# Minibinder variants against a bacterial threonyl-tRNA synthetase editing domain-containing protein

Target sequence: MRFGQTPPDSPAKQDFCQWMAAMKMLMLHSHDYWLKPYERNLENADPDAAIISCRDALVALIHVERSDEELPGTVTTKALKNIKWLARKIGAKMIVLHSFAHLSTSRGEPEIAEQIIRNMATRLAASGFAVQITPFGYFNEFKIHVAGPSLAKVFIDI

Starting binder sequence: QFVNLRPTEEEKKRYKAAKPEIKKIFEKKGPENEEKRQFLKDIDNGEGPSPPVESVQDLLDMFDDLTEDEAEEILEKILSQ

Predicted starting complex, target first:
């Protein structure tokens, strides 16, 4: 670990570290979603990234943690259970996977985060959802018109 | 204000009481997979599964290798507690 942290020396400390390092998602039932790639911040970003716009979507703001790199398949499966559950409860057939590395002070590598999110999109599409992914490697400008019910705003720690 | 999908204390009690029957249903398929192992572990740890199990579809979404009949049986065991 880059911080020079001592190894955990108790079961409770290890369990706490694993739990706290899980992927974070904020899921929003959006009446209207609009996102524009504003400024490229990675050289490998797609130069032709386009505006994303959709209605009546479940928008998942996803922060991939560094620890997710160790078990990416497990993290993906756990995240998808929650996304599908909520999408069905609110009746959304469109899911937006919005990469958003600001839900905590730690984060995984951009390339691994991108691969996890692409895997999520593939599996959601196989389950019958329409899926859009926000462009990687951009600062984005966006609007999300979040619905009023309490279930329109769900936070989870995977 | 954000909603949390963690189970209530009442739901945790139901999962714990149903666990032996759920485990038996999982074992009929042969060696457990990671999803099933984690589900049972979450019950043992007192956390219970997240998201809530409220329907057959919820279980079918969680486990790729369950039949509809197996999911109905699991749901009935959970709800009967």
């Amino acid at each position: 670990m880059r911080f020079g942290q001592t190894p955990p020396d108790s079961p409770a400390k290890q369990d706490f570290c694993q739990w706290m390092a899980a992927m974070k998602m904020l899921m929003l039932h959006s009446h209207d979603y609009w996102l524009k790639p504003y400024e490229r911040n990675l050289e490998n970003a797609d130069p032709d990234a386009a505006i994303i716009s959709c209605r009546d979507a479940l928008v998942a703001l996803i922060h991939v943690e560094r620890s997710d790199e160790e078990l990416p398949g497990t993290v993906t499966t756990k995240a998808l259970k929650n996304i599908k559950w909520l999408a069905r409860k609110i009746g959304a057939k469109m899911i937006v996977l919005h990469s958003f590395a600001h839900l905590s002070t730690s984060r995984g590598e951009p390339e691994i985060a991108e691969q996890i999110i692409r895997n999520m999109a593939t599996r959601l599409a196989a389950s019958g959802f329409a899926v859009q992914i926000t462009p990687f490697g951009y600062f984005n400008e966006f609007k999300i018109h979040v619905a009023g019910p309490s279930l329109a705003k769900v936070f989870i720690d995977i | 204000q954000f909603v949390n999908l963690r189970p209530t204390e009442e739901e945790k009690k139901r999962y714990k009481a149903a666990k032996p029957e759920i485990k038996k249903i999982f074992e009929k398929k042969g060696p457990e997979n990671e999803e099933k192992r984690q589900f049972l572990k979450d019950i043992d740890n007192g956390e219970g599964p997240s998201p809530p199990v409220e329907s057959v579809q919820d279980l079918l979404d969680m486990f790729d290798d369950l039949t509809e009949d197996e999911a109905e049986e699991i749901l009935e065991k959970i709800l009967s507690q």

All structures and binding effects described here are computed, not measured.

## Step 1: F2K and E54L

Binder F2 lies against target L26, K153 and F155, and binder E54 pairs with target K89. Predicted binding under these changes is impaired. The variant cannot be placed reliably, perhaps because it gives up both an aromatic contact and a salt bridge.

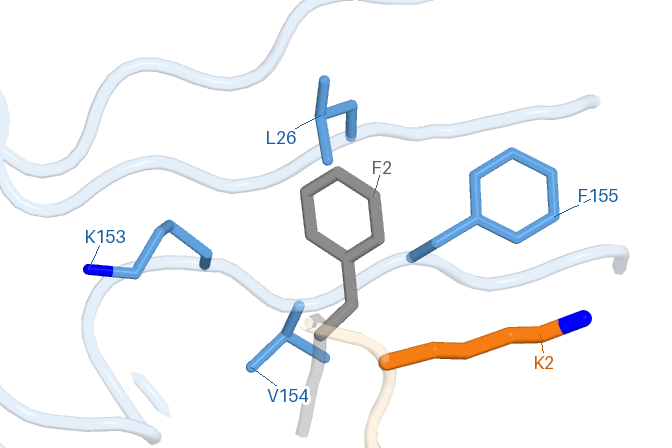
F2K near target L26, K153 and F155, with the old side chain gray, the new one orange and the target's residues blue. Dashes in these pictures mark polar contacts in a single prediction; the text follows the consensus of the predictions, so the two can differ.

## Step 2: L5V, R6Y, Q38Y and D58I

Binder L5 touches target W85 and V154, R6 hydrogen-bonds to target D157's backbone, Q38 grazes target K78, and D58 hydrogen-bonds to target W85. The variant is predicted to perform worse than the starting design. Its placement is uncertain; valine's shorter reach and isoleucine's nonpolar side chain may weaken the hold on W85.

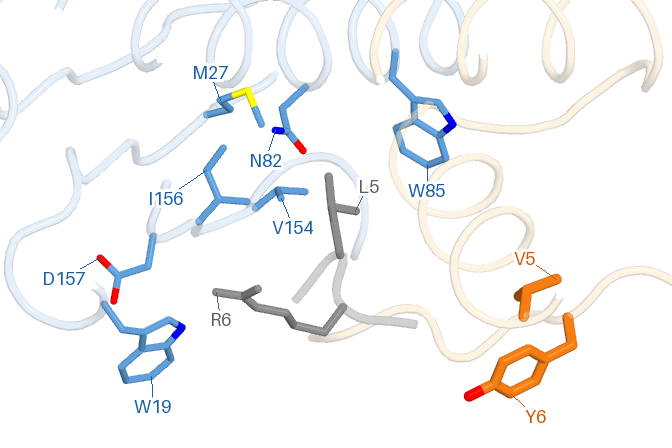
L5V and R6Y, overlaid on the earlier pose, near target W85, V154 and D157.

## Step 3: Q38R, P52G, E54R and D61E

Binder Q38 skims target K78, P52 rests on target W85, E54 pairs with target K89, and D61 engages target K84 and R88. The modelled interaction loses strength. No dependable pose emerges, possibly because the arginines approach target lysines and glycine loosens the loop.

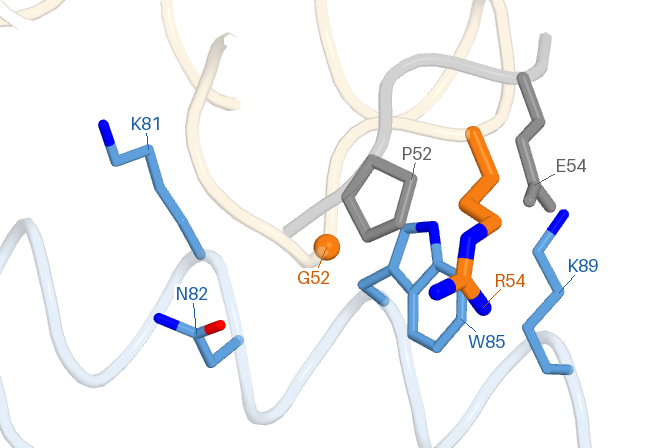
E54R and P52G, overlaid on the earlier pose, near target W85 and K89.

## Step 4: V3K and P51N

Binder V3 touches target S150, L151 and V154, and its backbone pairs with target K153 and F155. Binder P51 meets target K81, N82 and W85. The variant is expected to bind more loosely than the starting design. Its position is unresolved, and losing a strand-favoring valine and a rigid proline could explain this.

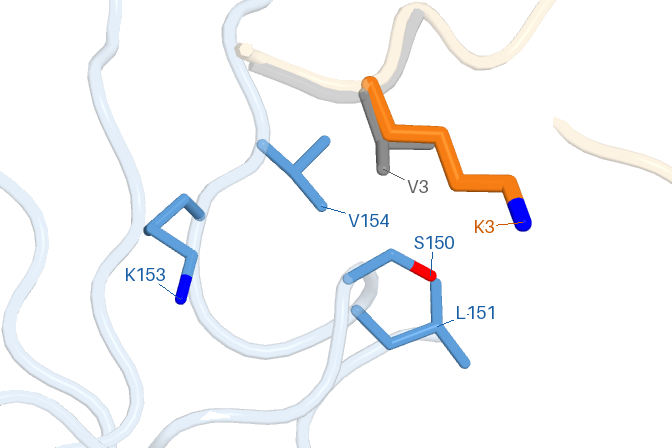
V3K near target S150, L151 and V154.

## Step 5: V3H, P52W, D58I and D61E

Binder V3 pairs with the target strand, P52 and D58 contact target W85, and D61 forms a salt bridge with target R88. Computed binding under these changes is impaired. No reliable complex results; bulkier rings may fit poorly where valine and proline sat.

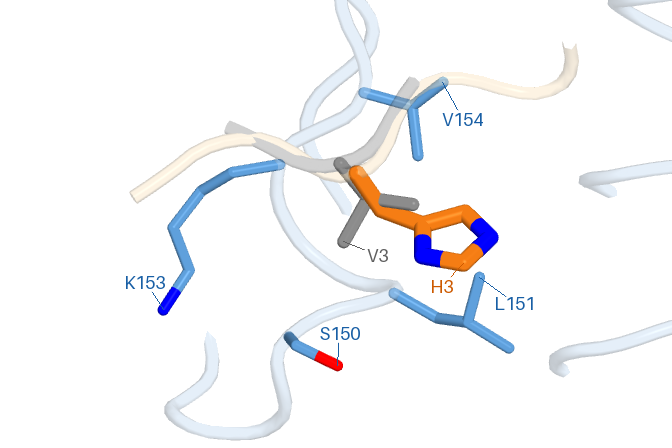
V3H near target S150, L151 and V154.

## Step 6: E35L, E54H, Q57E and D58I

Binder E35 brushes target T77, while E54, Q57 and D58 contact target K89, R88 and W85, respectively. The variant performs worse in prediction than the starting design. Its pose is uncertain. Every variant carrying D58I fares similarly, although other changes always accompany it.

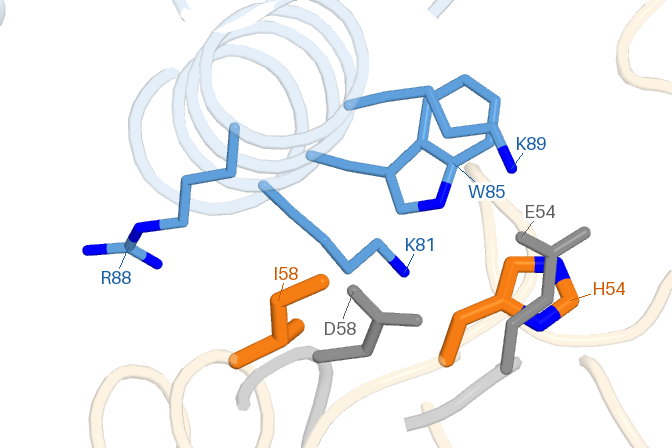
D58I and E54H near target W85, R88 and K89.

## Step 7: F2L, P51R, P52K and E54D

Binder F2 covers target L26, K153 and F155, both prolines touch target W85, and E54 pairs with target K89. The predicted interaction loses strength. The binder finds no clear position, plausibly because flexible, positive residues replace the prolines beside a lysine-rich target helix.

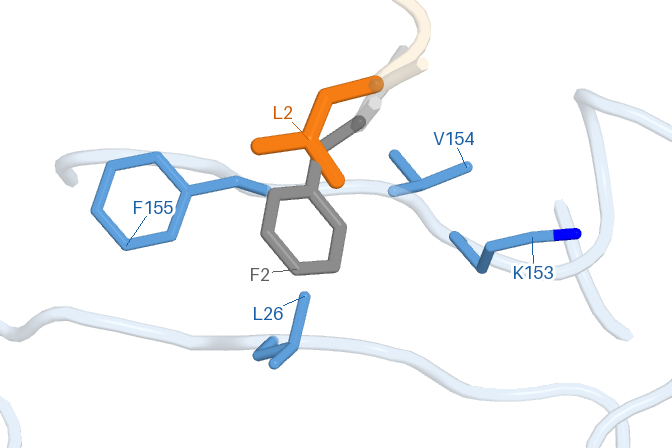
F2L near target L26, K153 and F155.

## Step 8: S50A and D61N

Binder S50, in a loop, lightly touches target N82. Binder D61, in the third helix, has a backbone hydrogen bond to target K84 and a salt bridge with target R88. The variant is predicted to bind far more tightly and becomes the best design so far.

The A50 backbone hydrogen-bonds to target K81 and N82. N61 lies against target W85 and R88, with backbone hydrogen bonds to both. Binder E35 and D42 gain salt bridges with target K84 and K81, and binder M62 reaches W85. Binder P52 loses its hydrogen bond to W85, and E54 its salt bridge. Closer seating along the target helix may outweigh the lost charge pairs, but neither change can be credited alone.

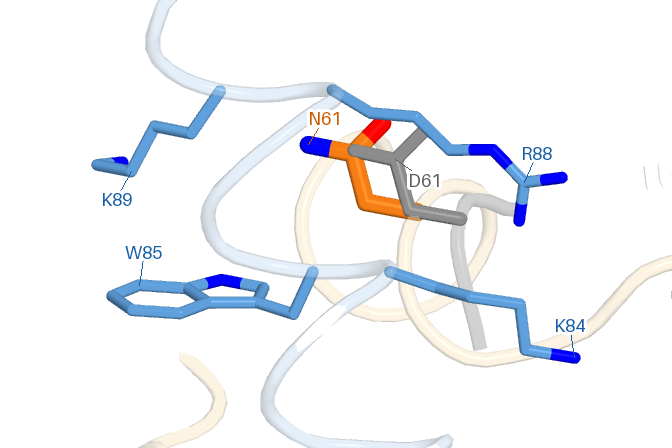
D61N near target K84, W85 and R88, with the old binder overlaid on the new pose.

## Step 9: Q1D and F2E

Binder Q1 grazes target K153, and F2 rests on target L26 and K153. Predicted binding under these changes is severely impaired. D1 makes no lasting contact, E2 touches K153 and F155 but leaves L26, and binder R6 loses a salt bridge with target D157. This partly nonpolar patch seems to suit a ring better than a carboxylate.

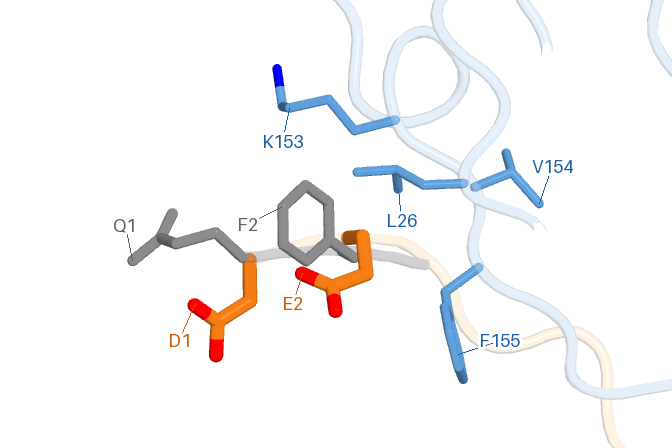
F2E and Q1D near target L26, K153 and F155.

## Step 10: N4F, E27D, K36I and V56A

Binder N4, in the strand, just reaches target F155; E27, K36 and V56, in the helices, make no persistent target contact. The variant is predicted to perform better than the best design so far, and all four changes are carried forward.

F4 settles against F155, and binder L5 gains a backbone hydrogen bond to it, although binder R6 releases target D157. The other new residues stay off the target. Aromatic contact reinforcing the strand pairing is a likely explanation, though N4F is not tested alone.

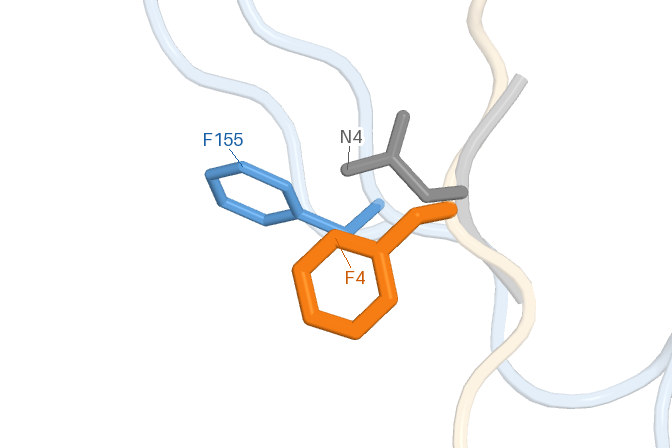
N4F beside target F155.

## Step 11: D58T and N61R

Binder D58 hydrogen-bonds to target W85 and now pairs with target K89, while N61 fits against target W85 and R88. The computed interaction loses much of its strength. No trustworthy pose remains; removing an acid and adding an arginine probably clashes with this positive surface.

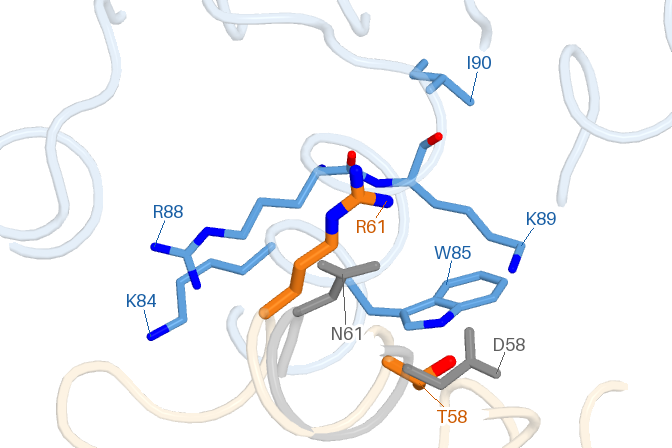
N61R and D58T, overlaid on the earlier pose, near target W85, R88 and K89.

## Step 12: E35M, Q38M, K41E and D64Y

Binder E35 pairs with target K84, Q38 touches target T77 and K78, and K41 has no stable target contact. Binder D64 bridges target K84 and R88 and hydrogen-bonds to target S127. The variant is expected to bind far more loosely than the best design so far. It cannot be positioned reliably, perhaps because K84 loses both acidic partners.

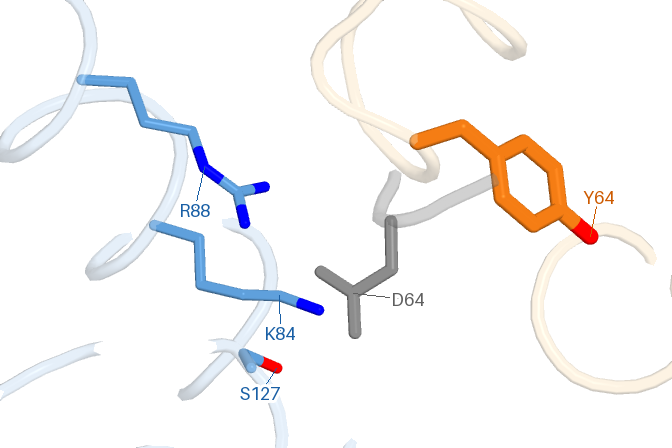
D64Y, overlaid on the earlier pose, near target K84, R88 and S127.

## Step 13: E34M and D42W

In the binder's second helix, E34 touches target T77, and D42 forms salt bridges with target K78 and K81. Modelled binding under these changes is greatly impaired. M34 leaves the target, and W42 lies against the lysines without balancing their charge. The pose shifts, possibly to accommodate the large ring, and binder N61 loses its backbone bond to target W85.

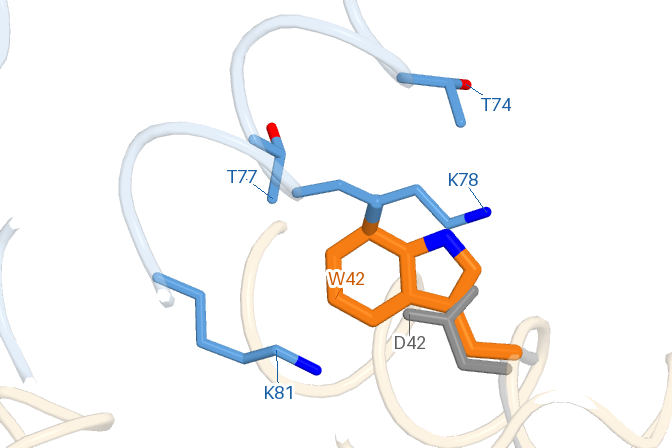
D42W near target K78 and K81.

## Step 14: Q1V, L5I, E34Q and D64N

Binder Q1 touches target S150, L5 sits among target W85, V154 and I156, E34 meets target T77, and D64 bridges target K84 and R88. The variant is predicted to perform worse than the best design so far. V1 only grazes target K153, I5 keeps leucine's contacts, and Q34 hydrogen-bonds to target T77 and R123. N64 replaces salt bridges with hydrogen bonds, suggesting that charge matters there.

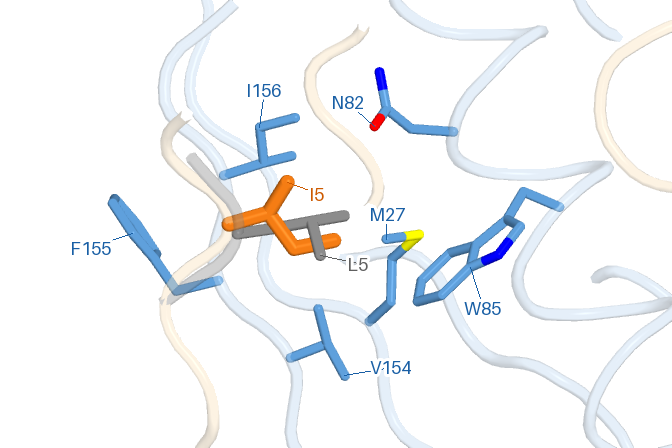
L5I near target W85, V154 and I156.

## Step 15: L5Q and E34K

Binder L5 touches target W85, V154 and I156 and pairs with target F155's backbone, while E34 rests on target T77. The predicted interaction loses strength. Q5 gives up W85 and the backbone bond, and K34 comes close to target R123. A polar group in a nonpolar site and charge repulsion may both contribute.

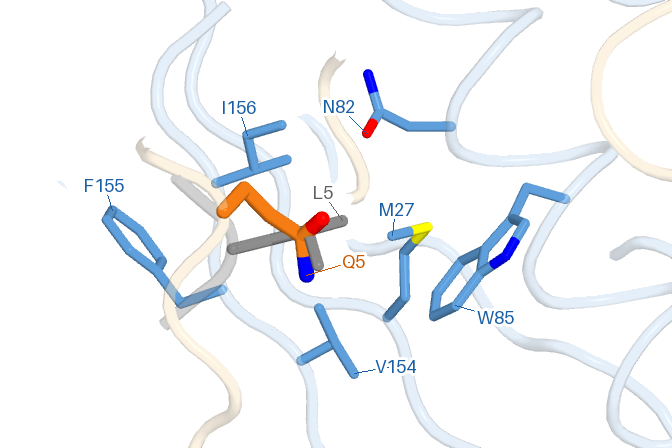
L5Q near target W85, V154 and F155.

## Step 16: F4Y, E47V, P49Y and D64Y

Binder F4 touches target F155, E47 pairs with target K78, P49 brushes target K81, and D64 engages target K84, R88 and S127. The variant is computed to bind far more loosely than the best design so far. Y4 keeps F155, and Y49 gains a backbone bond to K81 and contact with target I156. However, V47 disengages and Y64 only skims K84 and R88, so lost salt bridges probably dominate.

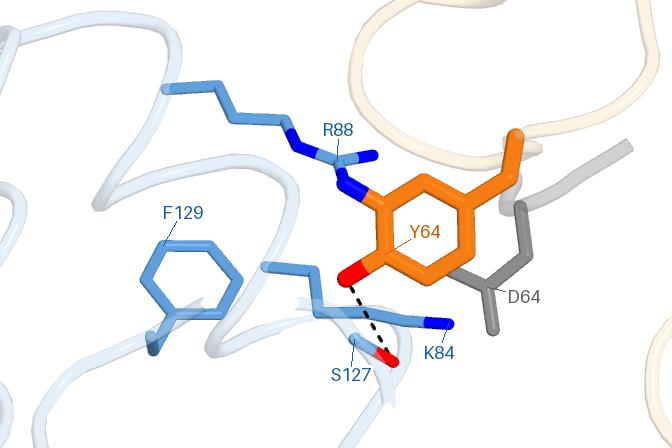
D64Y near target K84, R88 and S127.

## Step 17: Q1S, E47R, P51L and D58E

Binder Q1 touches target S150, E47 pairs with target K78, P51 meets target N82 and W85, and D58 engages target W85 and K89. Predicted binding under these changes is severely impaired. S1 leaves S150, and E58 keeps aspartate's bonds. R47 pairs with target D157 but approaches K78, L51 loses N82, and binder P52 leaves W85. Repulsion and a disturbed loop plausibly outweigh the new pairing.

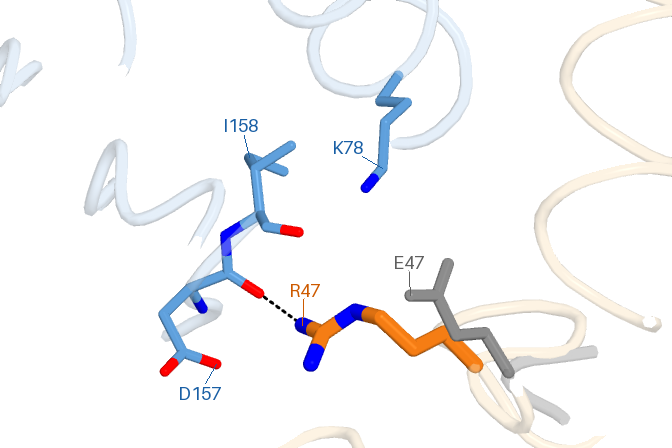
E47R near target K78, D157 and I158.

## Step 18: E35K and K41L

Binder E35 forms a salt bridge with target K84, whereas K41 has no regular target contact. The variant is predicted to perform far worse than the best design so far. Its pose is unresolved, and reversing the charge opposite K84 is the likelier cause.

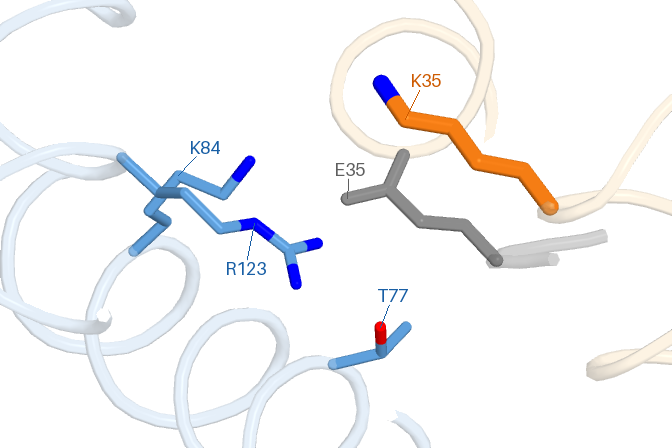
E35K near target T77, K84 and R123.

## Final design and the target's preferences

The best design overall comes from step 10 and carries N4F, E27D, K36I, S50A, V56A and D61N. It has a confidently modelled interface and is predicted to bind far better than the starting design.

Final binder sequence: QFVFLRPTEEEKKRYKAAKPEIKKIFDKKGPENEEIRQFLKDIDNGEGPAPPVESAQDLLNMFDDLTEDEAEEILEKILSQ

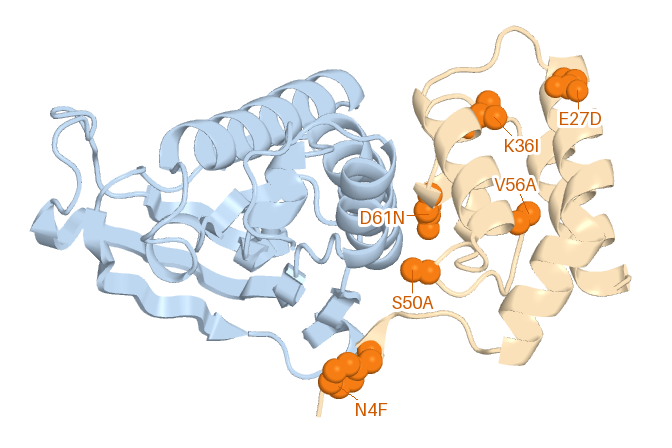
The final complex, with the target pale blue, the binder pale orange and the side chains that differ from the start as orange spheres.

Because changes always come in groups, preferences at single positions are inferences. Along target K153 to I156, the predictions favor a paired binder strand with nonpolar side chains: F2 against target L26, V3 against V154, F4 against F155, and L5 reaching W85. Around target W85, they favor binder P51, P52 and M62, with a compact A50 and a neutral N61 allowing close backbone contact.

The target's positive helix appears to want acids at binder positions 35 (facing K84), 42 (K78 and K81), 47 (K78), 58 (K89) and 64 (K84 and R88). The predictions argue against neutralizing or reversing these charges, replacing them with bulky rings, exchanging the loop prolines, or putting polar residues at binder positions 2, 3 and 5.